The starting design was a nanobody directed against a DUF4170 domain-containing protein from Pseudomonadota.

Target sequence: MSKSTSSPESAPQLLHLVFGGELKTLNGHEFREPDSLDVVGIFPDYPSAYAAWKSAAQRSVDNAMMRYFVVPLHRMLDFSQPTTAAT

Starting nanobody: QVQLVESGGGSVQAGGSLRLSCAASGYTSGIDRLGWFRQAPGKEREGVAALRVLGGSTYYADSVKGRFTVSLDNAKNTVYLQMNSLKPEDTALYYCAAFVPDIEEGFIGPYKIYWGQGTQVTVSA

This is the structural model for those sequences.
Amino acid sequence: MSKSTSSPESAPQLLHLVFGGELKTLNGHEFREPDSLDVVGIFPDYPSAYAAWKSAAQRSVDNAMMRYFVVPLHRMLDFSQPTTAAT
Amino acid sequence: QVQLVESGGGSVQAGGSLRLSCAASGYTSGIDRLGWFRQAPGKEREGVAALRVLGGSTYYADSVKGRFTVSLDNAKNTVYLQMNSLKPEDTALYYCAAFVPDIEEGFIGPYKIYWGQGTQVTVSA
């Protein structure tokens, strides 16, 4: 599908990471093979990250242990805010 | 919020069969997976079987493969566990679990897990 559209109107880049893999257990969040995760990509906004997340979930429907996440990387790269104190 | 109600537990002799049911209500459209866990006294709760709502793929613990079958009736929002060829080591309190993704603005995180009250399965030699 073509993505020929006008540029975003000065919107900030809100980077989101999409990744996943096969879980060790049904009720945990540890991966069976953390060295071999499916890093789907980094996306410029949440709507594009959500679409990628949904596609990854659909691609993996035949594996009941596959799980994908969306993480807002832009918040971790926001150097204008002080780091949270260790408390 | 998801409510889960288990039924179908009971006592049976080794080699017998039981069928557990778990009716889900509340925010059921957000459920990604439904599953069954069990816990015997003094042991950790362990996953027994699960079904992924999208696509219907299943998971079974090695100890139950070939004997247990998990299935879903979407019209009734009810998940079943058909337990055949039961053994004394299958004796446990069986719990239904619903797995809902933790979705917040800009974030899709770990599951929120909702648990039923449990239904007892006792298998005598």

With residues numbered sequentially along each chain, the binder's CDR3 lay against a target strand, where Ile108 formed a backbone hydrogen bond with Val70 and rested on the helical residues Tyr50 and Trp53. Arg33 of CDR1 and Arg52 and Ser57 of CDR2 hydrogen-bonded to the target backbone between Ala57 and Met66. The binder's Phe37, Ala50, Tyr59 and Phe99 gathered around Leu26 in a target loop. All structures were predicted, and every effect was obtained by comparing computed interface scores, not by measurement.

The first mutant, E105Y in CDR3, was predicted to boost binding and became the working design. Glu105 had only grazed the target's Arg75, whereas the tyrosine packed against Tyr46 on the helix. Contact between the aromatic side chains probably outweighed the accompanying loss of a hydrogen bond from the binder's Arg52 to Ser60.

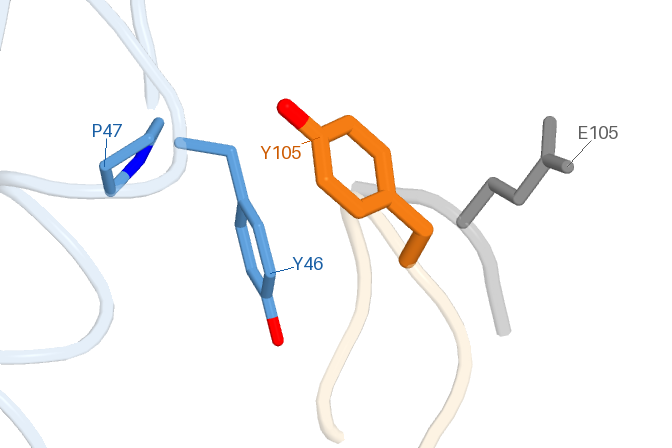
E105Y near target Tyr46 and Pro47, with the old side chain gray, the new one orange and target residues blue. In every panel, a dashed line is a polar contact in that particular model; the text counts only contacts that most of the models share.

P110N, further along CDR3, brought a predicted loss. Proline had lightly touched the target's Arg67 and Phe69, and asparagine added only a glancing contact with His29. Proline restricts backbone motion, so its replacement may have loosened the loop.

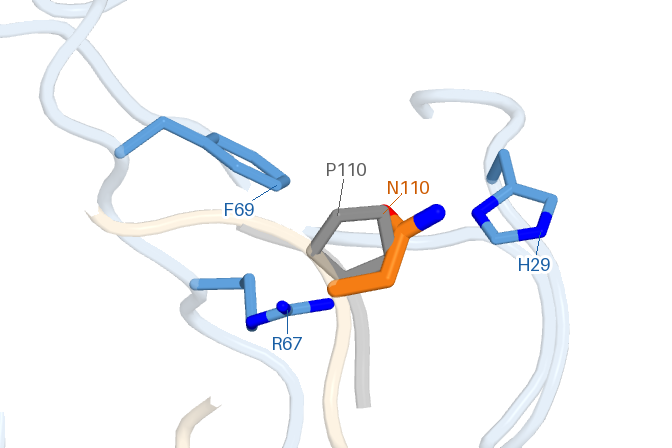
P110N with target His29, Arg67 and Phe69.

Y105A was inferior to the working design by the score. Packing on the target's Tyr46 disappeared, and neither a backbone hydrogen bond from Ala105 to Arg75 nor the restored bond from Arg52 to Ser60 compensated. This supported the view that the ring at position 105 was useful in itself.

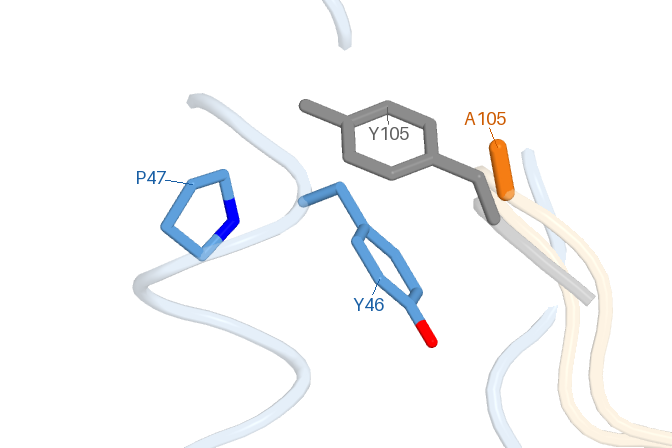
Y105A beside target Tyr46 and Pro47.

Predicted affinity increased with I103E, which was carried forward. This CDR3 isoleucine had skimmed the target's Tyr46 and Trp53, and the glutamate skimmed only Trp53. The contacts did not explain the gain, although a polar side chain may suit a position so little engaged with the target.

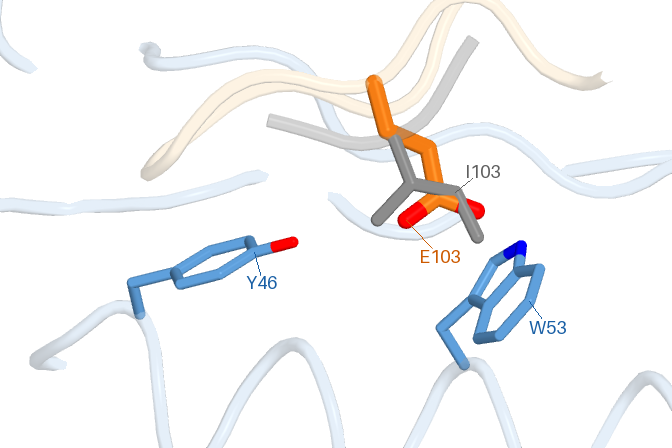
I103E near target Tyr46 and Trp53.

F107I produced a large predicted loss. Both CDR3 side chains packed on the target's Pro72, and the mutant even gained hydrogen bonds through Arg33 and Arg52. A flat aromatic face often fits a proline ring well, and the branched isoleucine may have been a poor substitute.

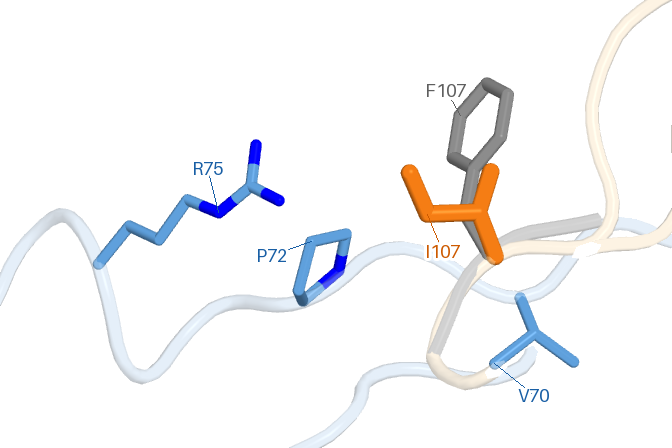
F107I with target Val70, Pro72 and Arg75.

In CDR2, R52Y was predicted to diminish binding. Arginine had packed on the target's Ala64; tyrosine kept that contact, added Val61 and hydrogen-bonded to the backbone of Ala57. The added contacts left the decline unexplained, but a rigid ring might adapt less well than arginine to this stretch of backbone.

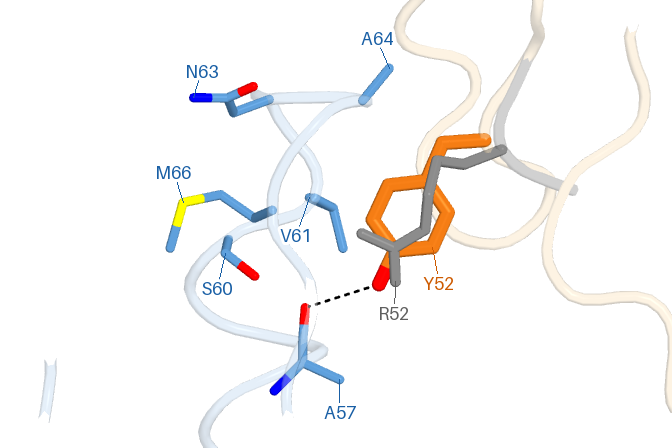
R52Y among target Ala57, Ser60, Val61, Asn63, Ala64 and Met66.

The double mutant I108L/P110W was far inferior by the score. Leucine retained the contacts of Ile108 with the target's Tyr50, Trp53 and Val70, and tryptophan packed on His29 and Phe69. Elsewhere, Tyr105 lost its hold on Tyr46, suggesting that CDR3 had shifted, though neither mutation could be blamed alone.

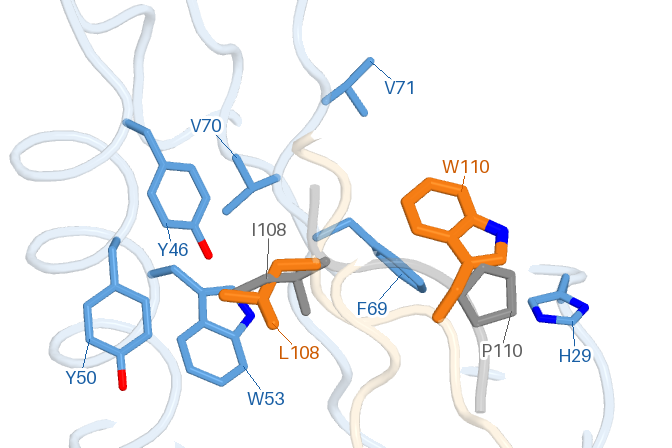
I108L/P110W with target His29, Tyr46, Tyr50, Trp53, Phe69, Val70 and Val71.

With R52L, predicted affinity decreased. Like tyrosine, leucine packed on the target's Val61 as well as Ala64. Extra nonpolar contact had again failed to replace arginine, whose long reach and ability to donate several hydrogen bonds may have mattered more.

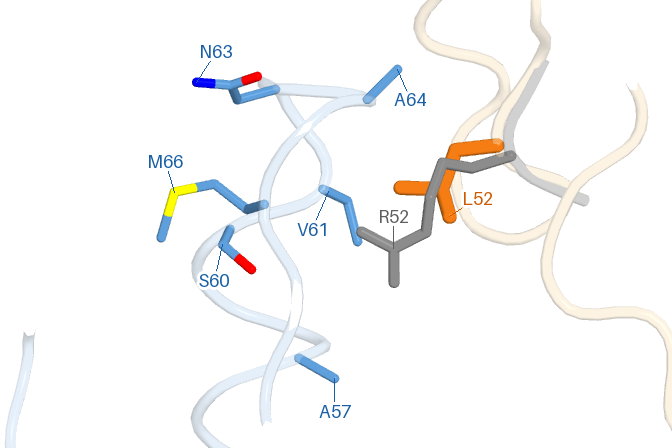
R52L among target Ala57, Ser60, Val61, Asn63, Ala64 and Met66.

E104R/Y111D gave a predicted gain and became the new working design. Position 104 stayed at the fringe of the target's Tyr46. At position 111, a tyrosine that had packed on and hydrogen-bonded to the target's Arg67 gave way to an aspartate that formed a salt bridge with it. The binder's Asp32 also paired with Arg67, and Arg33 packed against it despite their like charges, while Gly109 lost its backbone bond to it. Charge complementarity was a plausible cause, although the two mutations were not tested separately.

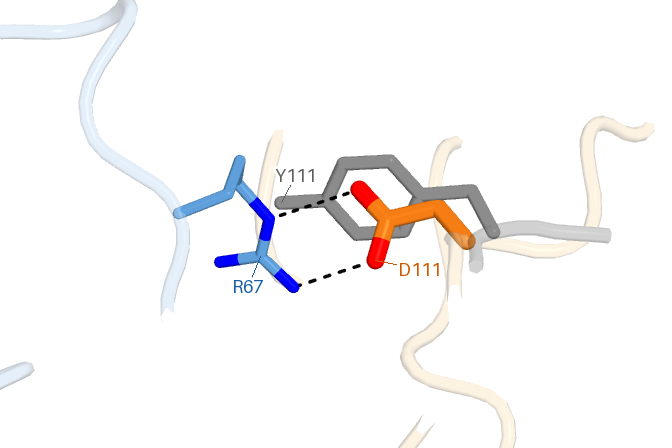
Y111D facing target Arg67.

Predicted affinity decreased sharply with I108R/D111Y. Arg108 preserved the packing and backbone bond of isoleucine, but placed a charge against the target's largely nonpolar Tyr50, Trp53 and Val70. The restored Tyr111 merely packed on Arg67, and the salt bridges from both positions 111 and 32 vanished. Either mutation could have been costly.

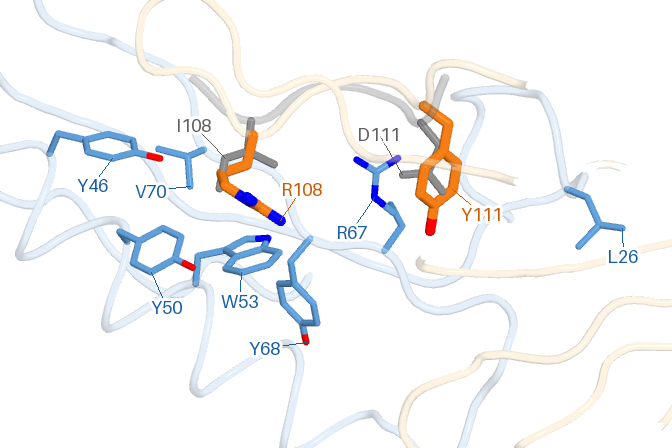
I108R/D111Y with target Leu26, Tyr46, Tyr50, Trp53, Arg67, Tyr68 and Val70.

G55S/G106D was inferior by the score. Both glycines had made only faint contacts. Ser55 in CDR2 now packed on the target's Val61 and bonded to its backbone, while Asp106 in CDR3 made a backbone hydrogen bond to His16 and a salt bridge with Arg75. However, the binder's Ser57 lost its bond to Ala64 and Tyr105 left Tyr46, so the new interactions may have come at the expense of the existing fit.

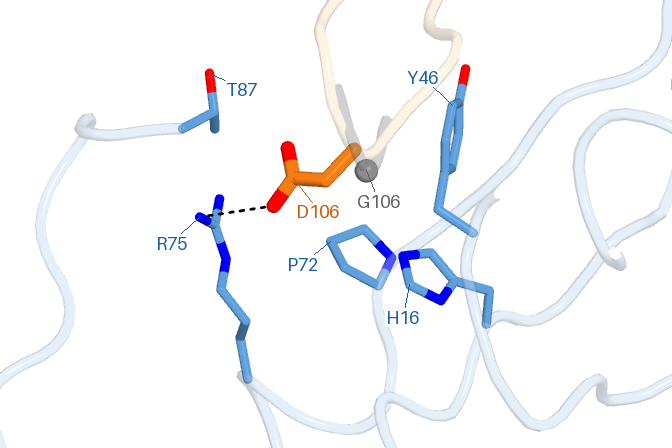
G106D with target His16, Tyr46, Pro72, Arg75 and Thr87.

A large predicted loss followed R52K/G106K. Arg52 had been hydrogen-bonded to the backbone of the target's Ser60 in the working design; lysine kept the charge and added packing on Val61 but lacked that bond. Lys106 packed on Tyr46, which Tyr105 no longer did. Both mutants with a side chain at position 106 had thus lost the aromatic contact, although each carried a second mutation.

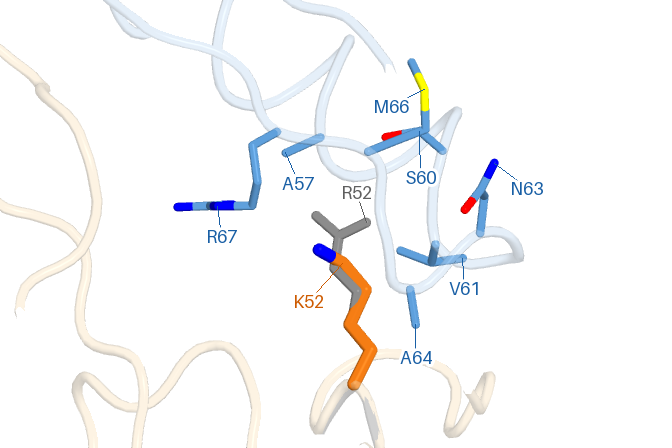
R52K among target Ala57, Ser60, Val61, Asn63, Ala64, Met66 and Arg67.

I113T, near the end of CDR3, left predicted binding essentially unchanged and was not retained. Isoleucine had packed on the target's Asn27, whereas threonine made no lasting contact. The binder's Phe99 took up packing on Asn27 and Arg33 bonded to the backbone of Leu26, perhaps offsetting the loss.

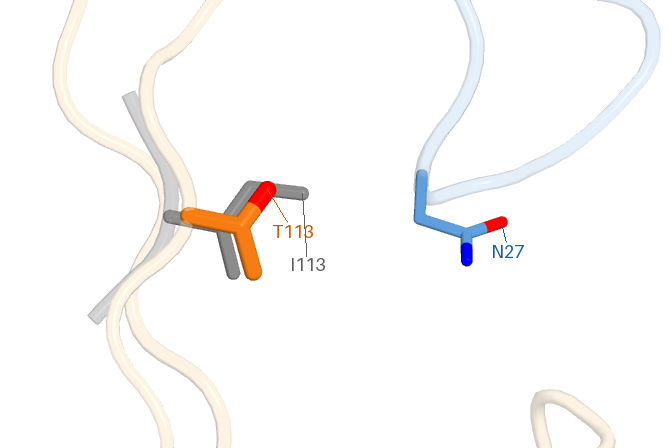
I113T beside target Asn27.

P110R was predicted to diminish binding greatly. In the working design, proline by then packed on the target's His29 and Phe69; arginine only brushed Phe69, and the salt bridge from the binder's Asp32 to Arg67 disappeared. All three mutants lacking Pro110 had fared worse, consistent with a role for its compact ring in shaping the loop.

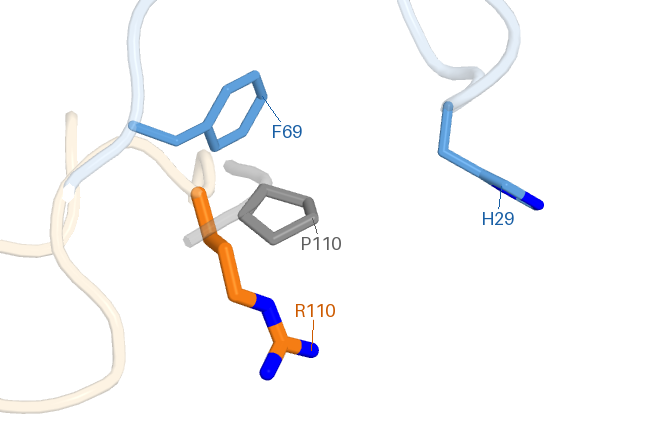
P110R near target His29 and Phe69.

L54D in CDR2 was level with the working design by the score and was set aside. Leucine had rested on the target's Gln58 and Val61, while aspartate scarcely reached Val61. The binder's Arg52 gained packing on that valine, and the leucine contacts appeared dispensable.

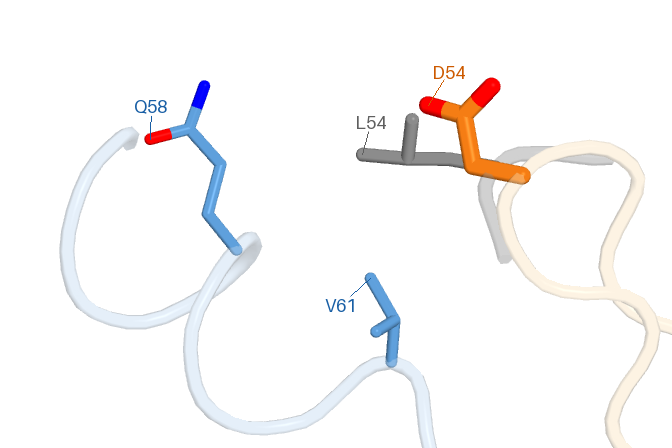
L54D with target Gln58 and Val61.

Predicted affinity held steady with E103Q, so glutamate stayed. Both side chains grazed the target's Tyr50 and Trp53, and glutamine also grazed Tyr46. The earlier gain at position 103 therefore probably did not require a negative charge. The binder's Asp32 lost its salt bridge to Arg67 here without evident cost.

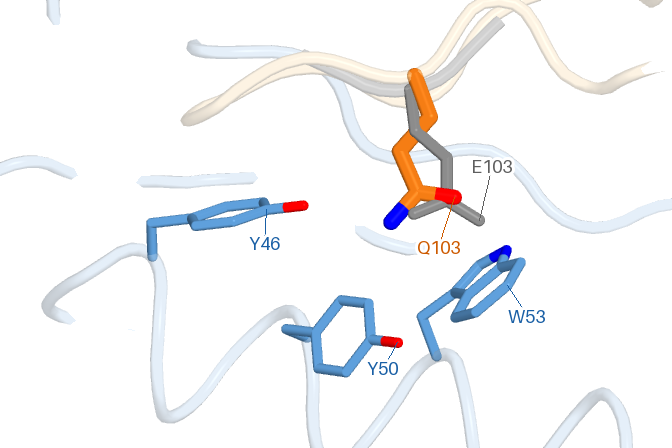
E103Q near target Tyr46, Tyr50 and Trp53.

S57W/F107N caused a steep predicted loss. Ser57 had bonded to the backbone of the target's Val61 and Ala64 and packed on Asp62, while Phe107 had covered Pro72. The mutant could not be placed reliably on the target, so its contacts were unknown. Crowding by tryptophan, removal of the phenyl ring, or both could have been responsible.

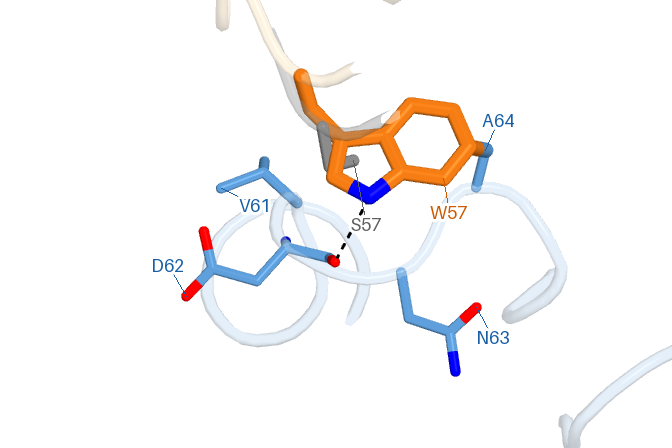
S57W with target Val61, Asp62, Asn63 and Ala64.

L54E/R104S was neutral by the score and was not adopted. Glu54 kept leucine's packing on the target's Val61 but not on Gln58, and serine, like arginine, lay at the edge of Tyr46. This tolerance at position 104 suggested that Asp111 had supplied the earlier joint gain, without proving it.

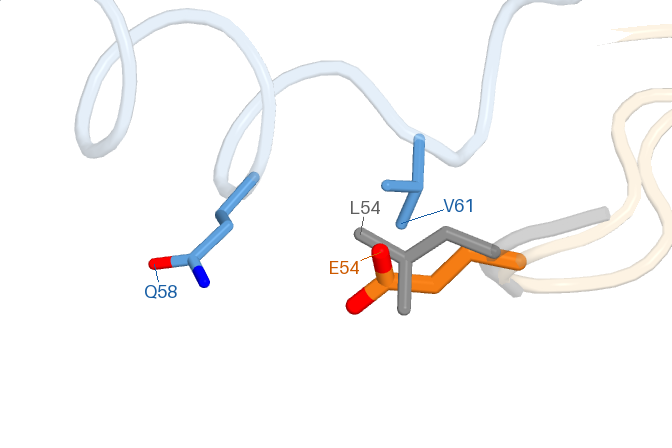
L54E beside target Gln58 and Val61.

The best design overall carried I103E/E104R/E105Y/Y111D, all in CDR3. It was far superior to the starting nanobody by the score, and its interface was predicted with confidence.

Final nanobody: QVQLVESGGGSVQAGGSLRLSCAASGYTSGIDRLGWFRQAPGKEREGVAALRVLGGSTYYADSVKGRFTVSLDNAKNTVYLQMNSLKPEDTALYYCAAFVPDERYGFIGPDKIYWGQGTQVTVSA

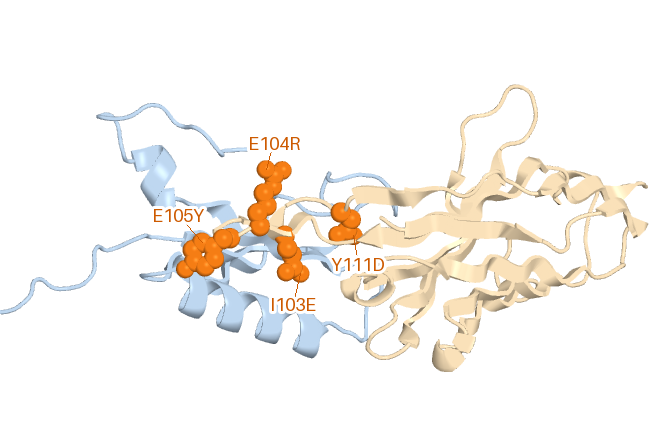
The final complex, with the target pale blue, the binder pale orange and side chains that differ from the start as orange spheres.

For this target, the predictions favored a CDR3 with tyrosine at position 105 against the target's Tyr46, phenylalanine at 107 against Pro72, and proline at 110 beside His29 and Phe69. The best design also kept Ile108 on Tyr50, Trp53 and Val70 and placed Asp111 opposite Arg67, though these positions were varied only in double mutants. In CDR2, arginine was preferred at 52, and the small, polar Ser57 bonded to the target's loop backbone. The binder residues surrounding the target's Leu26 were never varied.

A polar residue was favored at binder position 103, while positions 54, 104 and 113 tolerated the substitutions tried. The predictions argued against replacing Arg52, Phe107 or Pro110 and, less directly, against a charge at 108, bulk at 57 or a side chain in place of Gly106. New contacts were not enough on their own: several mutants gained hydrogen bonds or packing and still lost predicted affinity, in some cases as Tyr105 parted from the target's Tyr46.